The target was an exonuclease domain-containing protein from a Saprospiraceae bacterium.

Target sequence: MGFVILDLEATCWKPDQPGREQEVIEIGACLLNPLCEIDSRFSKLIKPEKFPFLSTYCVSLTGISQEEINRSRTFDVVWHEFLDWIDEHADDSIGIFCWGKYDRELLLNSCYKYGLPADCLNSYSDLKQAYAYMKGLSKQVGLDRALTMEGISFEGNRHRALPDAYNLSKLFVKYFDEFLNGRRR

Starting minibinder sequence: LPNMSPAERRRFEKFQEYKGKILERLAANADDPAAVKNNTALLRTLFEDYGLSPDDARALADRYVAAGQQ

The two are predicted to dock like this:
């Protein structure tokens, strides 16, 4: 079984704008083998279509420029590249692991809009919820807080999909038994 | 099993390769309780993925770990 540690970046606004649908603008992932070693990485920007102009807040948070996103491919192209990457590097079934449930909803909505296959998301596990349960926390915590609580130094740029996925993989490896057995329980 | 299909044989060979590598880690890190715990969990997960029940996977992994600690 391969372990896909996935993170997304999406369009966002401050203050929050409930009438605006968030769109995925970055996918980052690490593929771990059965030894929990990173075999491959995936990192792609995605051009949003419904709300193509990044807010000042989004640019400030992610460091993704409007020029970069304008040169990027759309979700349908990048999603096929992601699925091809999984097929190239994973011979067996995979599990997808993210920090929170929202990333699953973003991907499912995007796949629905473009008429794309989403079968890999059937194996989606929320590590944010599992971590809160394992630690006995009264509420879920963000990834930065969890890494700080574990004494894990963050490597790379925060709020970018691949660096976030990579640092999440450190937490996944540290608590491999709890995260995998927690799925069964 | 002598009559495996080519796909079954590749799956078995990968399983044996990963099992061997996990057992090497267990031997190399026998004095580190955290490493033993994590590598035991990797071994159980490998057995479950190959098709053992959770109970059989745990029992078999524990047997390999016990043999390696002698």
């Amino acid at each position: 079984m391969g372990f896909v540690i996935l993170d997304l970046e999406a369009t966002c606004w401050k203050p929050d704008q409930p009438g605006r649908e968030q769109e995925v603008i970055e996918i980052g992932a690490c593929l771990l083998n059965p030894l929990c070693e990173i075999d491959s990485r995936f990192s792609k920007l995605i051009k949003p279509e419904k709300f193509p102009f990044l807010s000042t807040y989004c640019v400030s948070l992610t460091g993704i420029s409007q020029e970069e996103i304008n040169r990027s491919r759309t979700f349908d192209v990048v999603w096929h590249e992601f699925l091809d990457w999984i097929d190239e590097h994973a011979d067996d079934s995979i599990g997808i692991f993210c920090w929170g449930k929202y990333d699953r909803e973003l991907l499912l909505n995007s796949c629905y809009k473009y008429g794309l296959p989403a079968d890999c998301l059937n194996s989606y596990s929320d590590l944010k919820q599992a971590y809160a349960y394992m630690k006995g926390l009264s509420k879920q915590v963000g990834l930065d807080r969890a890494l700080t609580m574990e004494g894990i130094s963050f490597e790379g740029n925060r709020h970018r999909a691949l660096p976030d996925a990579y640092n999440l993989s450190k937490l996944f490896v540290k608590y491999f038994d709890e995260f995998l057995n927690g799925r069964r329980r | 099993l002598p009559n495996m299909s080519p796909a079954e044989r590749r799956r078995f060979e990968k399983f044996q390769e990963y099992k061997g590598k996990i057992l090497e880690r267990l031997a190399a890190n026998a004095d580190d309780p955290a490493a033993v715990k994590n590598n035991t969990a990797l071994l159980r997960t490998l057995f479950e993925d190959y098709g053992l029940s959770p109970d059989d996977a745990r029992a078999l992994a524990d047997r390999y770990v016990a043999a390696g600690q002698q």

Every effect came from comparing predicted complexes, so structures and outcomes alike were computed, not measured.

The first step, L46I/P54V, left predicted binding about the same and was not kept. In binder helix 2, Leu46 had only grazed target Pro34, whereas isoleucine packed against it. Position 54, in helix 3, made no lasting contact as either residue. Binder Asn38 gained a hydrogen bond to the target backbone while Asp49 lost one, so the small changes may have cancelled out.

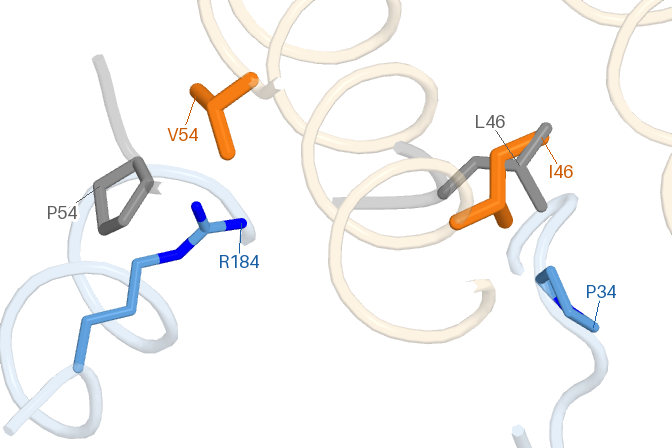
L46I/P54V is shown with the old side chains in gray, the new ones in orange, and target Pro34 and Arg184 in blue. Each close-up shows one of several predicted models, with close polar atoms joined by dashes; some don't hold up in repeat predictions, and the text doesn't count them.

K14N/P54L, also made on the starting design, was predicted to weaken binding greatly. Lys14 in binder helix 1 had formed a salt bridge with target Asp91, and the variant could not be placed reliably on the target. Neutral asparagine cannot supply that charge pairing, although an effect of Leu54 on the binder's fold could not be excluded.

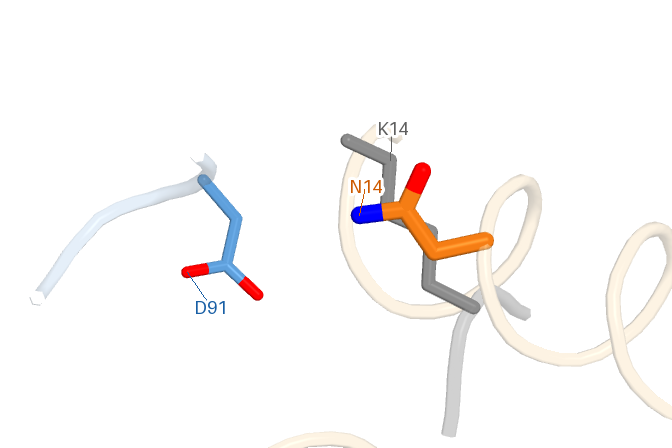
K14N is shown with target Asp91.

N38Q/L42I, both in helix 2, was predicted to strengthen binding and became the best design so far. Binder Asn38 had only brushed target Val173 and Lys174, while the longer glutamine formed a hydrogen bond to the Val173 backbone. Ile42 lay against target Leu35, Cys36 and Phe176, as leucine had. Elsewhere, binder Tyr18 gained a hydrogen bond to target Asp91, and Arg25 stopped packing against Leu35. Neither substitution could be credited alone.

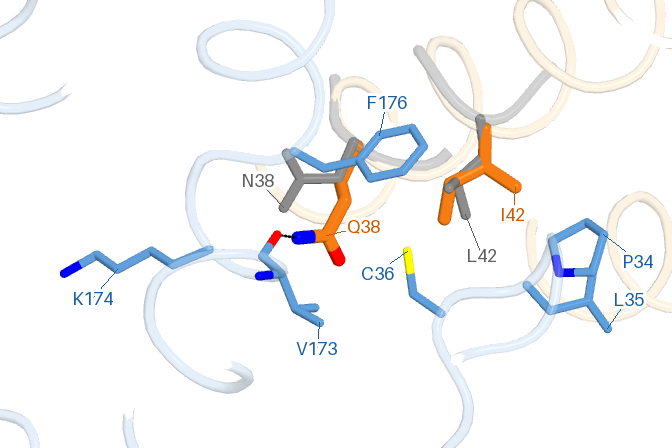
N38Q/L42I is shown with target Pro34, Leu35, Cys36, Val173, Lys174 and Phe176.

Adding K37R/I42K to that design caused a large predicted loss of binding. In helix 2, Arg37 did not retain the salt bridge from Lys37 to target Glu178. Lys42 still touched target Leu35, Cys36 and Phe176, but it brought a charge into a nonpolar patch, which was probably costly. The bond from binder Tyr18 to target Asp91 also disappeared, and the pair was dropped.

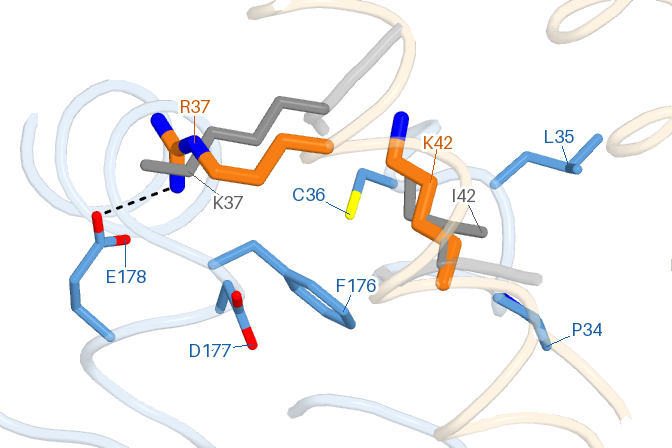
K37R/I42K is shown with target residues including Leu35, Cys36, Phe176 and Glu178.

The next step, K37R/Q38W/E48Q in helix 2, was predicted to strengthen binding, and all three substitutions were carried forward. Trp38 kept the hydrogen bond to the target's Val173 backbone and added packing against Cys36 and Val173, while binder Arg11 came to rest on target Asp92. Binder positions 37, 44 and 48 lost their salt bridges to target Glu178, Asp177 and Arg184, respectively, and Asp49 lost its hydrogen bond to target Met1. Burial of the large indole ring plausibly outweighed these losses, though the step did not isolate it.

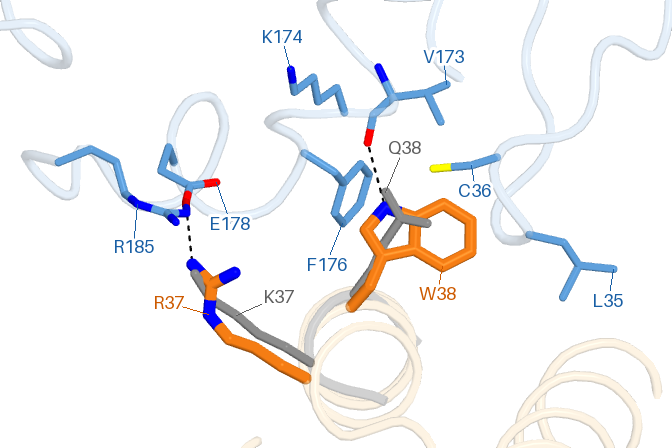
K37R/Q38W is shown with target residues including Cys36, Val173 and Glu178.

With K14N/R25A/T45F, predicted binding fell far below that of the new best design so far, and no dependable binding mode emerged. In helix 1, Lys14 had touched target Asp91, and Arg25 had packed against target Leu35, bonded to its backbone and paired with Glu37. In helix 2, Thr45 had rested on target Phe176. Alanine cannot replace arginine's polar contacts, and phenylalanine may have crowded position 45, but the contributions were inseparable.

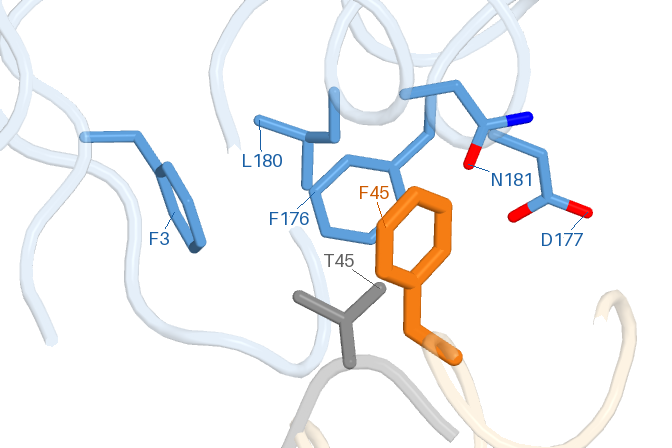
T45F is shown with target Phe3, Phe176, Asp177, Leu180 and Asn181.

W38Q/I42K was predicted to weaken binding sharply. Gln38 held none of tryptophan's contacts with target Cys36 and Val173. Lys42 found a hydrogen bond to the target's Leu35 backbone and binder Arg44 regained its salt bridge, but Tyr18 again lost its bond to target Asp91. Both variants carrying Lys42 had now fared very poorly, consistent with a penalty for burying charge beside target Leu35 and Phe176.

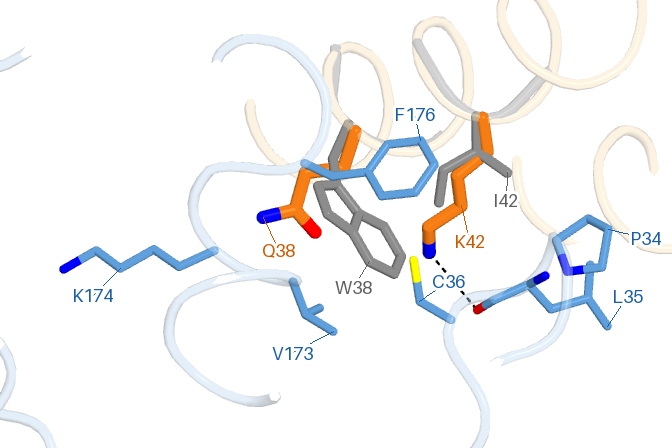
W38Q/I42K is shown with target residues including Leu35, Cys36, Val173 and Phe176.

Three helix 1 substitutions, K14N/Y18D/I22N, greatly weakened predicted binding and left the binder's placement uncertain. Tyr18 had covered target Asn33, Pro34 and Leu35 and bonded to Asp91, while Ile22 had packed against Leu35 and Lys14 against Asp91. The short polar replacements probably removed much of the surface that fitted this target loop, and Asp18 may also have repelled Asp91.

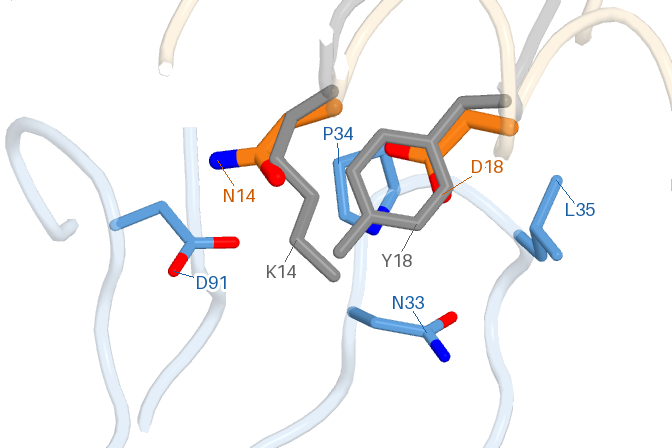
K14N/Y18D is overlaid on the earlier design's pose, with target Asn33, Pro34, Leu35 and Asp91.

W38Q/A67E was predicted to weaken binding. Gln38 preserved the hydrogen bond to the target's Val173 backbone but not the packing against Cys36 and Val173. Binder Arg11 also lost its packing on target Asp92, although Arg44 recovered its salt bridge. Because position 67 in helix 3 had no stable target contact before or after, loss of the tryptophan ring was the likelier cause.

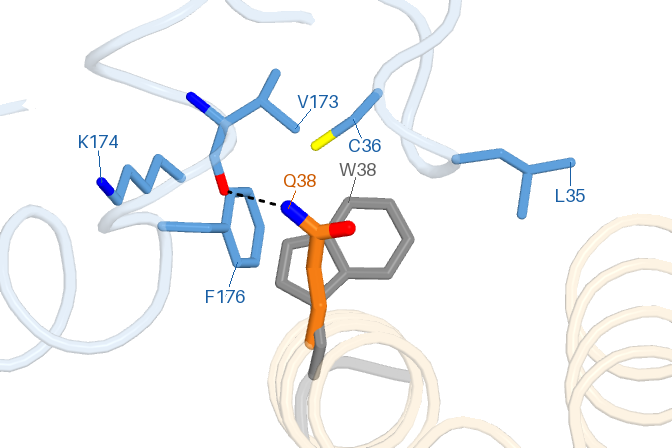
W38Q is shown with target Leu35, Cys36, Val173, Lys174 and Phe176.

R11Y/R25A/R44E produced a steep drop in predicted binding, with no reliable complex. It removed two salt bridges from helix 1, those from Arg11 to target Asp92 and from Arg25 to target Glu37, along with Arg25's hold on Leu35. Binder Arg44 had been near the like-charged target Arg183, but any relief from reversing its charge was insufficient. Losing three arginines probably suited this acidic site poorly.

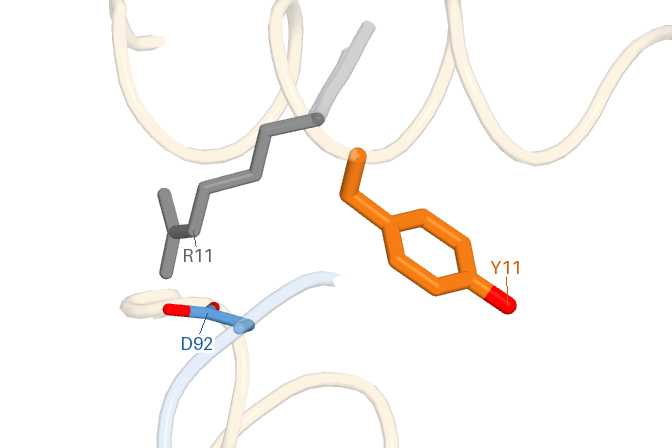
R11Y is overlaid on the earlier design's pose, with target Asp92.

The single substitution I42L was predicted to strengthen binding and gave the new best design so far. Ile42 had been touching target Cys36 and Phe176, whereas the restored leucine packed against Leu35 and Phe176, and binder Arg44 again paired with target Asp177. Leucine branches farther from the backbone and generally suits helices better, either of which could explain the gain. In hindsight, the benefit of N38Q/L42I may have come from position 38.

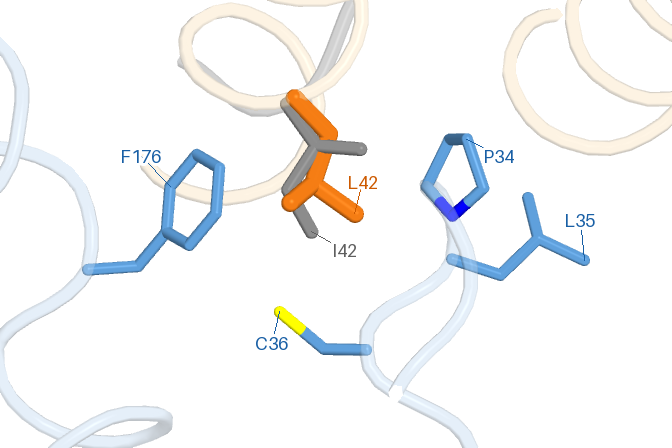
I42L is shown with target Pro34, Leu35, Cys36 and Phe176.

Y18K, made on the design with Leu42 restored, was enough to weaken predicted binding severely. The binder no longer had a well-defined position on the target. Tyrosine had offered a flat ring to target Asn33, Pro34 and Leu35 as well as a hydrogen bond to Asp91. Lysine could in principle pair with Asp91, so the result suggested that the ring's packing mattered.

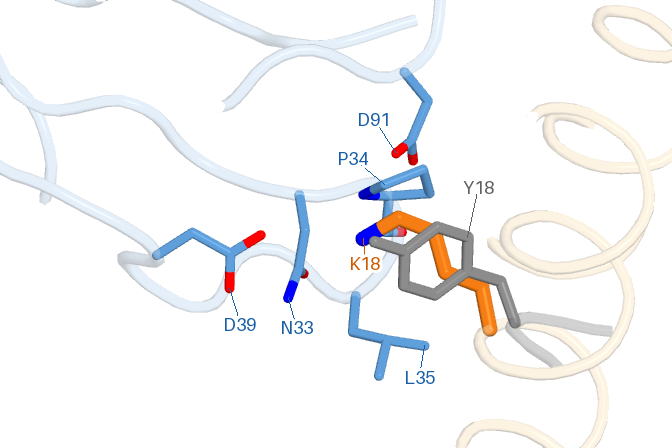
Y18K is overlaid on the earlier design's pose, with target Asn33, Pro34, Leu35, Asp39 and Asp91.

R25W was also predicted to weaken binding greatly and yielded no trustworthy arrangement of the two proteins. Arg25 had combined a hydrogen bond to the target's Leu35 backbone with a salt bridge to Glu37. Tryptophan lacks arginine's charge and flexible reach, and its bulk apparently could not compensate.

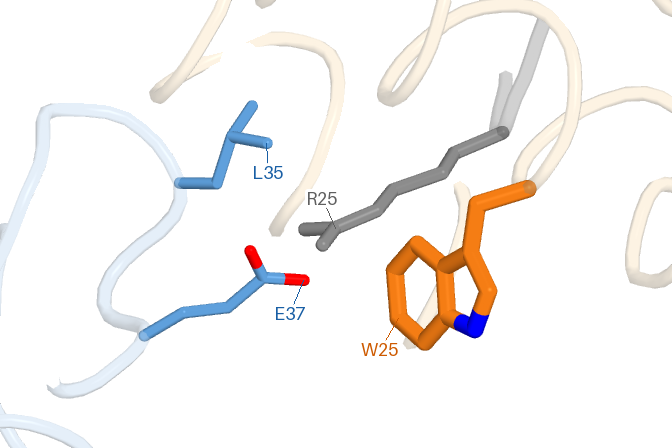
R25W is overlaid on the earlier design's pose, with target Leu35 and Glu37.

For R10Q/K14D in helix 1, the prediction was weaker binding. Arg10 had made no persistent contact, and Gln10 only skimmed target Asp91. Asp14 put a negative charge near Asp91 where lysine had packed, and binder Tyr18 lost its hydrogen bond to the same residue. Repulsion between the two aspartates was the most plausible explanation.

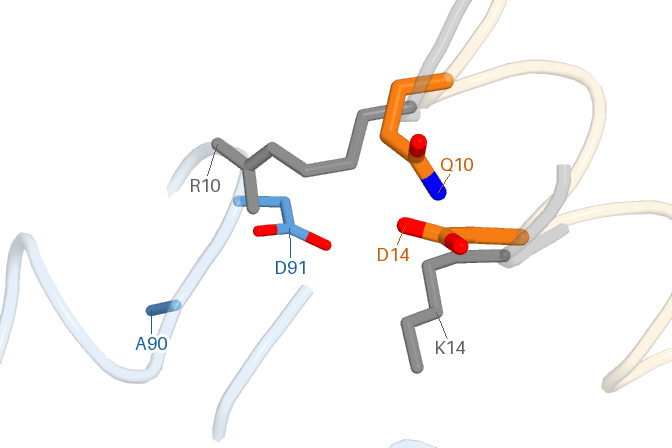
R10Q/K14D is shown with target Ala90 and Asp91.

R10E/Y18K/W38Q weakened predicted binding by a wide margin, and the variant could not be positioned with confidence. It removed both the Tyr18 ring from target Asn33, Pro34 and Leu35 and the Trp38 ring from target Cys36 and Val173. Y18K alone had already caused a large loss, so the step revealed little about the other two substitutions.

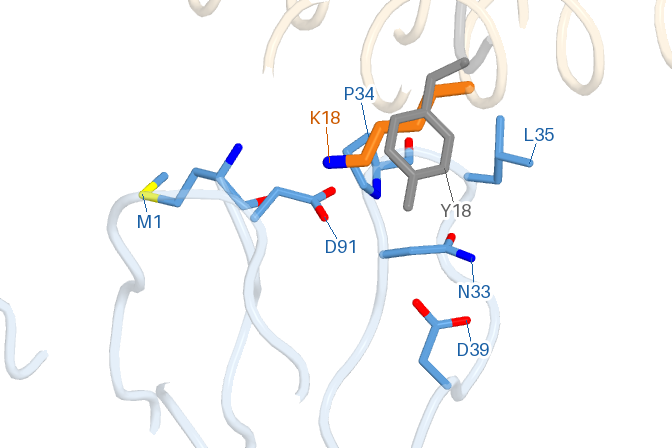
Y18K is overlaid on the earlier design's pose, with target residues including Asn33, Pro34, Leu35 and Asp91.

A41G/R44Y in helix 2 was predicted to weaken binding substantially. Ala41 had packed against target Asp177, whereas glycine made only glancing contacts. Tyr44 exchanged arginine's salt bridge with Asp177 for packing against target Asn181, and binder Trp38 gained contact with target Phe176. An earlier design had improved despite losing that bridge, so the contacts did not fully explain so large a drop. Glycine may have destabilized the helix.

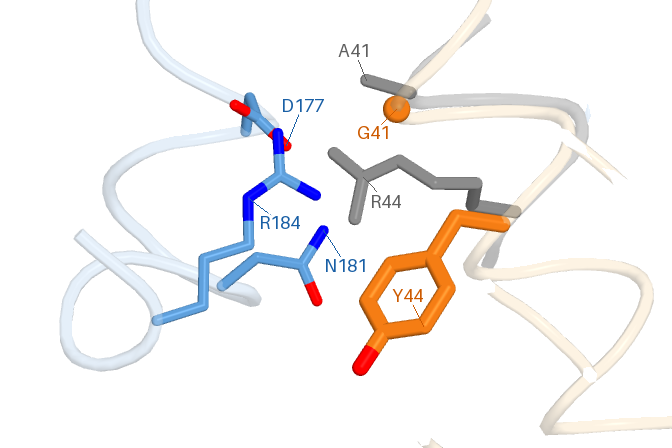
A41G/R44Y is shown with target Asp177, Asn181 and Arg184.

L46A/D49E, farther along helix 2, gave much weaker predicted binding and no reliable placement. Leu46 had packed against target Pro34, and Asp49 against target Met1. Isoleucine had appeared tolerable at position 46, so the much smaller alanine may have left a gap at the interface or within the binder. The longer Glu49 could also have contributed.

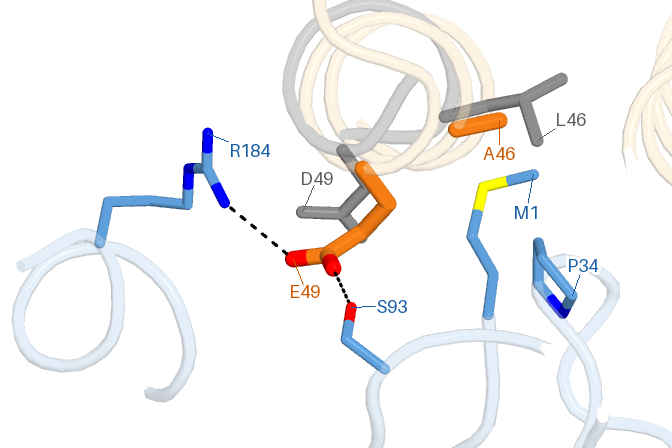
L46A/D49E is shown with target Met1, Pro34, Ser93 and Arg184.

The best design overall was the one produced by I42L. It differed from the start by K37R/N38W/E48Q, had a confidently modelled interface and was predicted to bind far more strongly.

Final sequence: LPNMSPAERRRFEKFQEYKGKILERLAANADDPAAVRWNTALLRTLFQDYGLSPDDARALADRYVAAGQQ

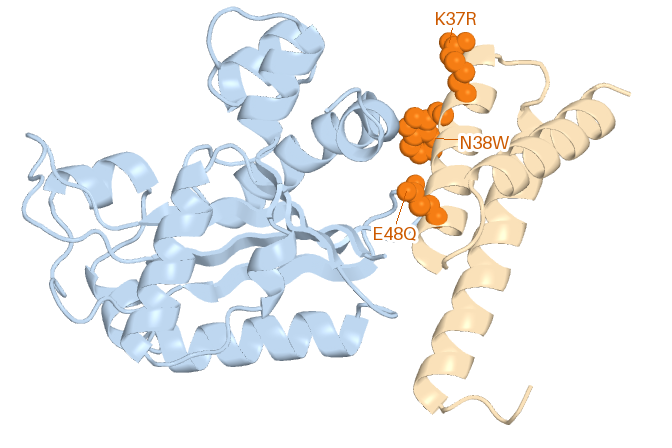
The whole final complex is shown with the target in pale blue, the binder in pale orange and the side chains that differ from the start as orange spheres.

Overall, the predictions favored a binder that covered the target's nonpolar Pro34, Leu35, Cys36, Val173 and Phe176 and met the surrounding acidic residues with positive charge. On binder helix 1, this meant an aromatic, hydrogen-bonding Tyr18 on the Asn33 to Leu35 loop and Arg25 linking the Leu35 backbone with Glu37, both supported by single substitutions. Binder Lys21 and Ile22 added packing against Leu35, while Arg11 and Lys14 faced target Asp92 and Asp91.

On helix 2, the predictions preferred leucine over isoleucine at position 42. Combined substitutions also pointed to a large aromatic Trp38 against target Cys36 and Val173, and to an aliphatic residue of leucine's size at 46. Binder Ala41 and Arg44 met target Asp177, and Thr45 and Asp49 touched target Phe176 and Met1, whereas the salt bridges from positions 37 and 48 appeared dispensable. The predictions argued against replacing Tyr18 or Arg25 and, less directly, against lysine at 42, asparagine or aspartate at 14, and glycine at 41 together with tyrosine at 44.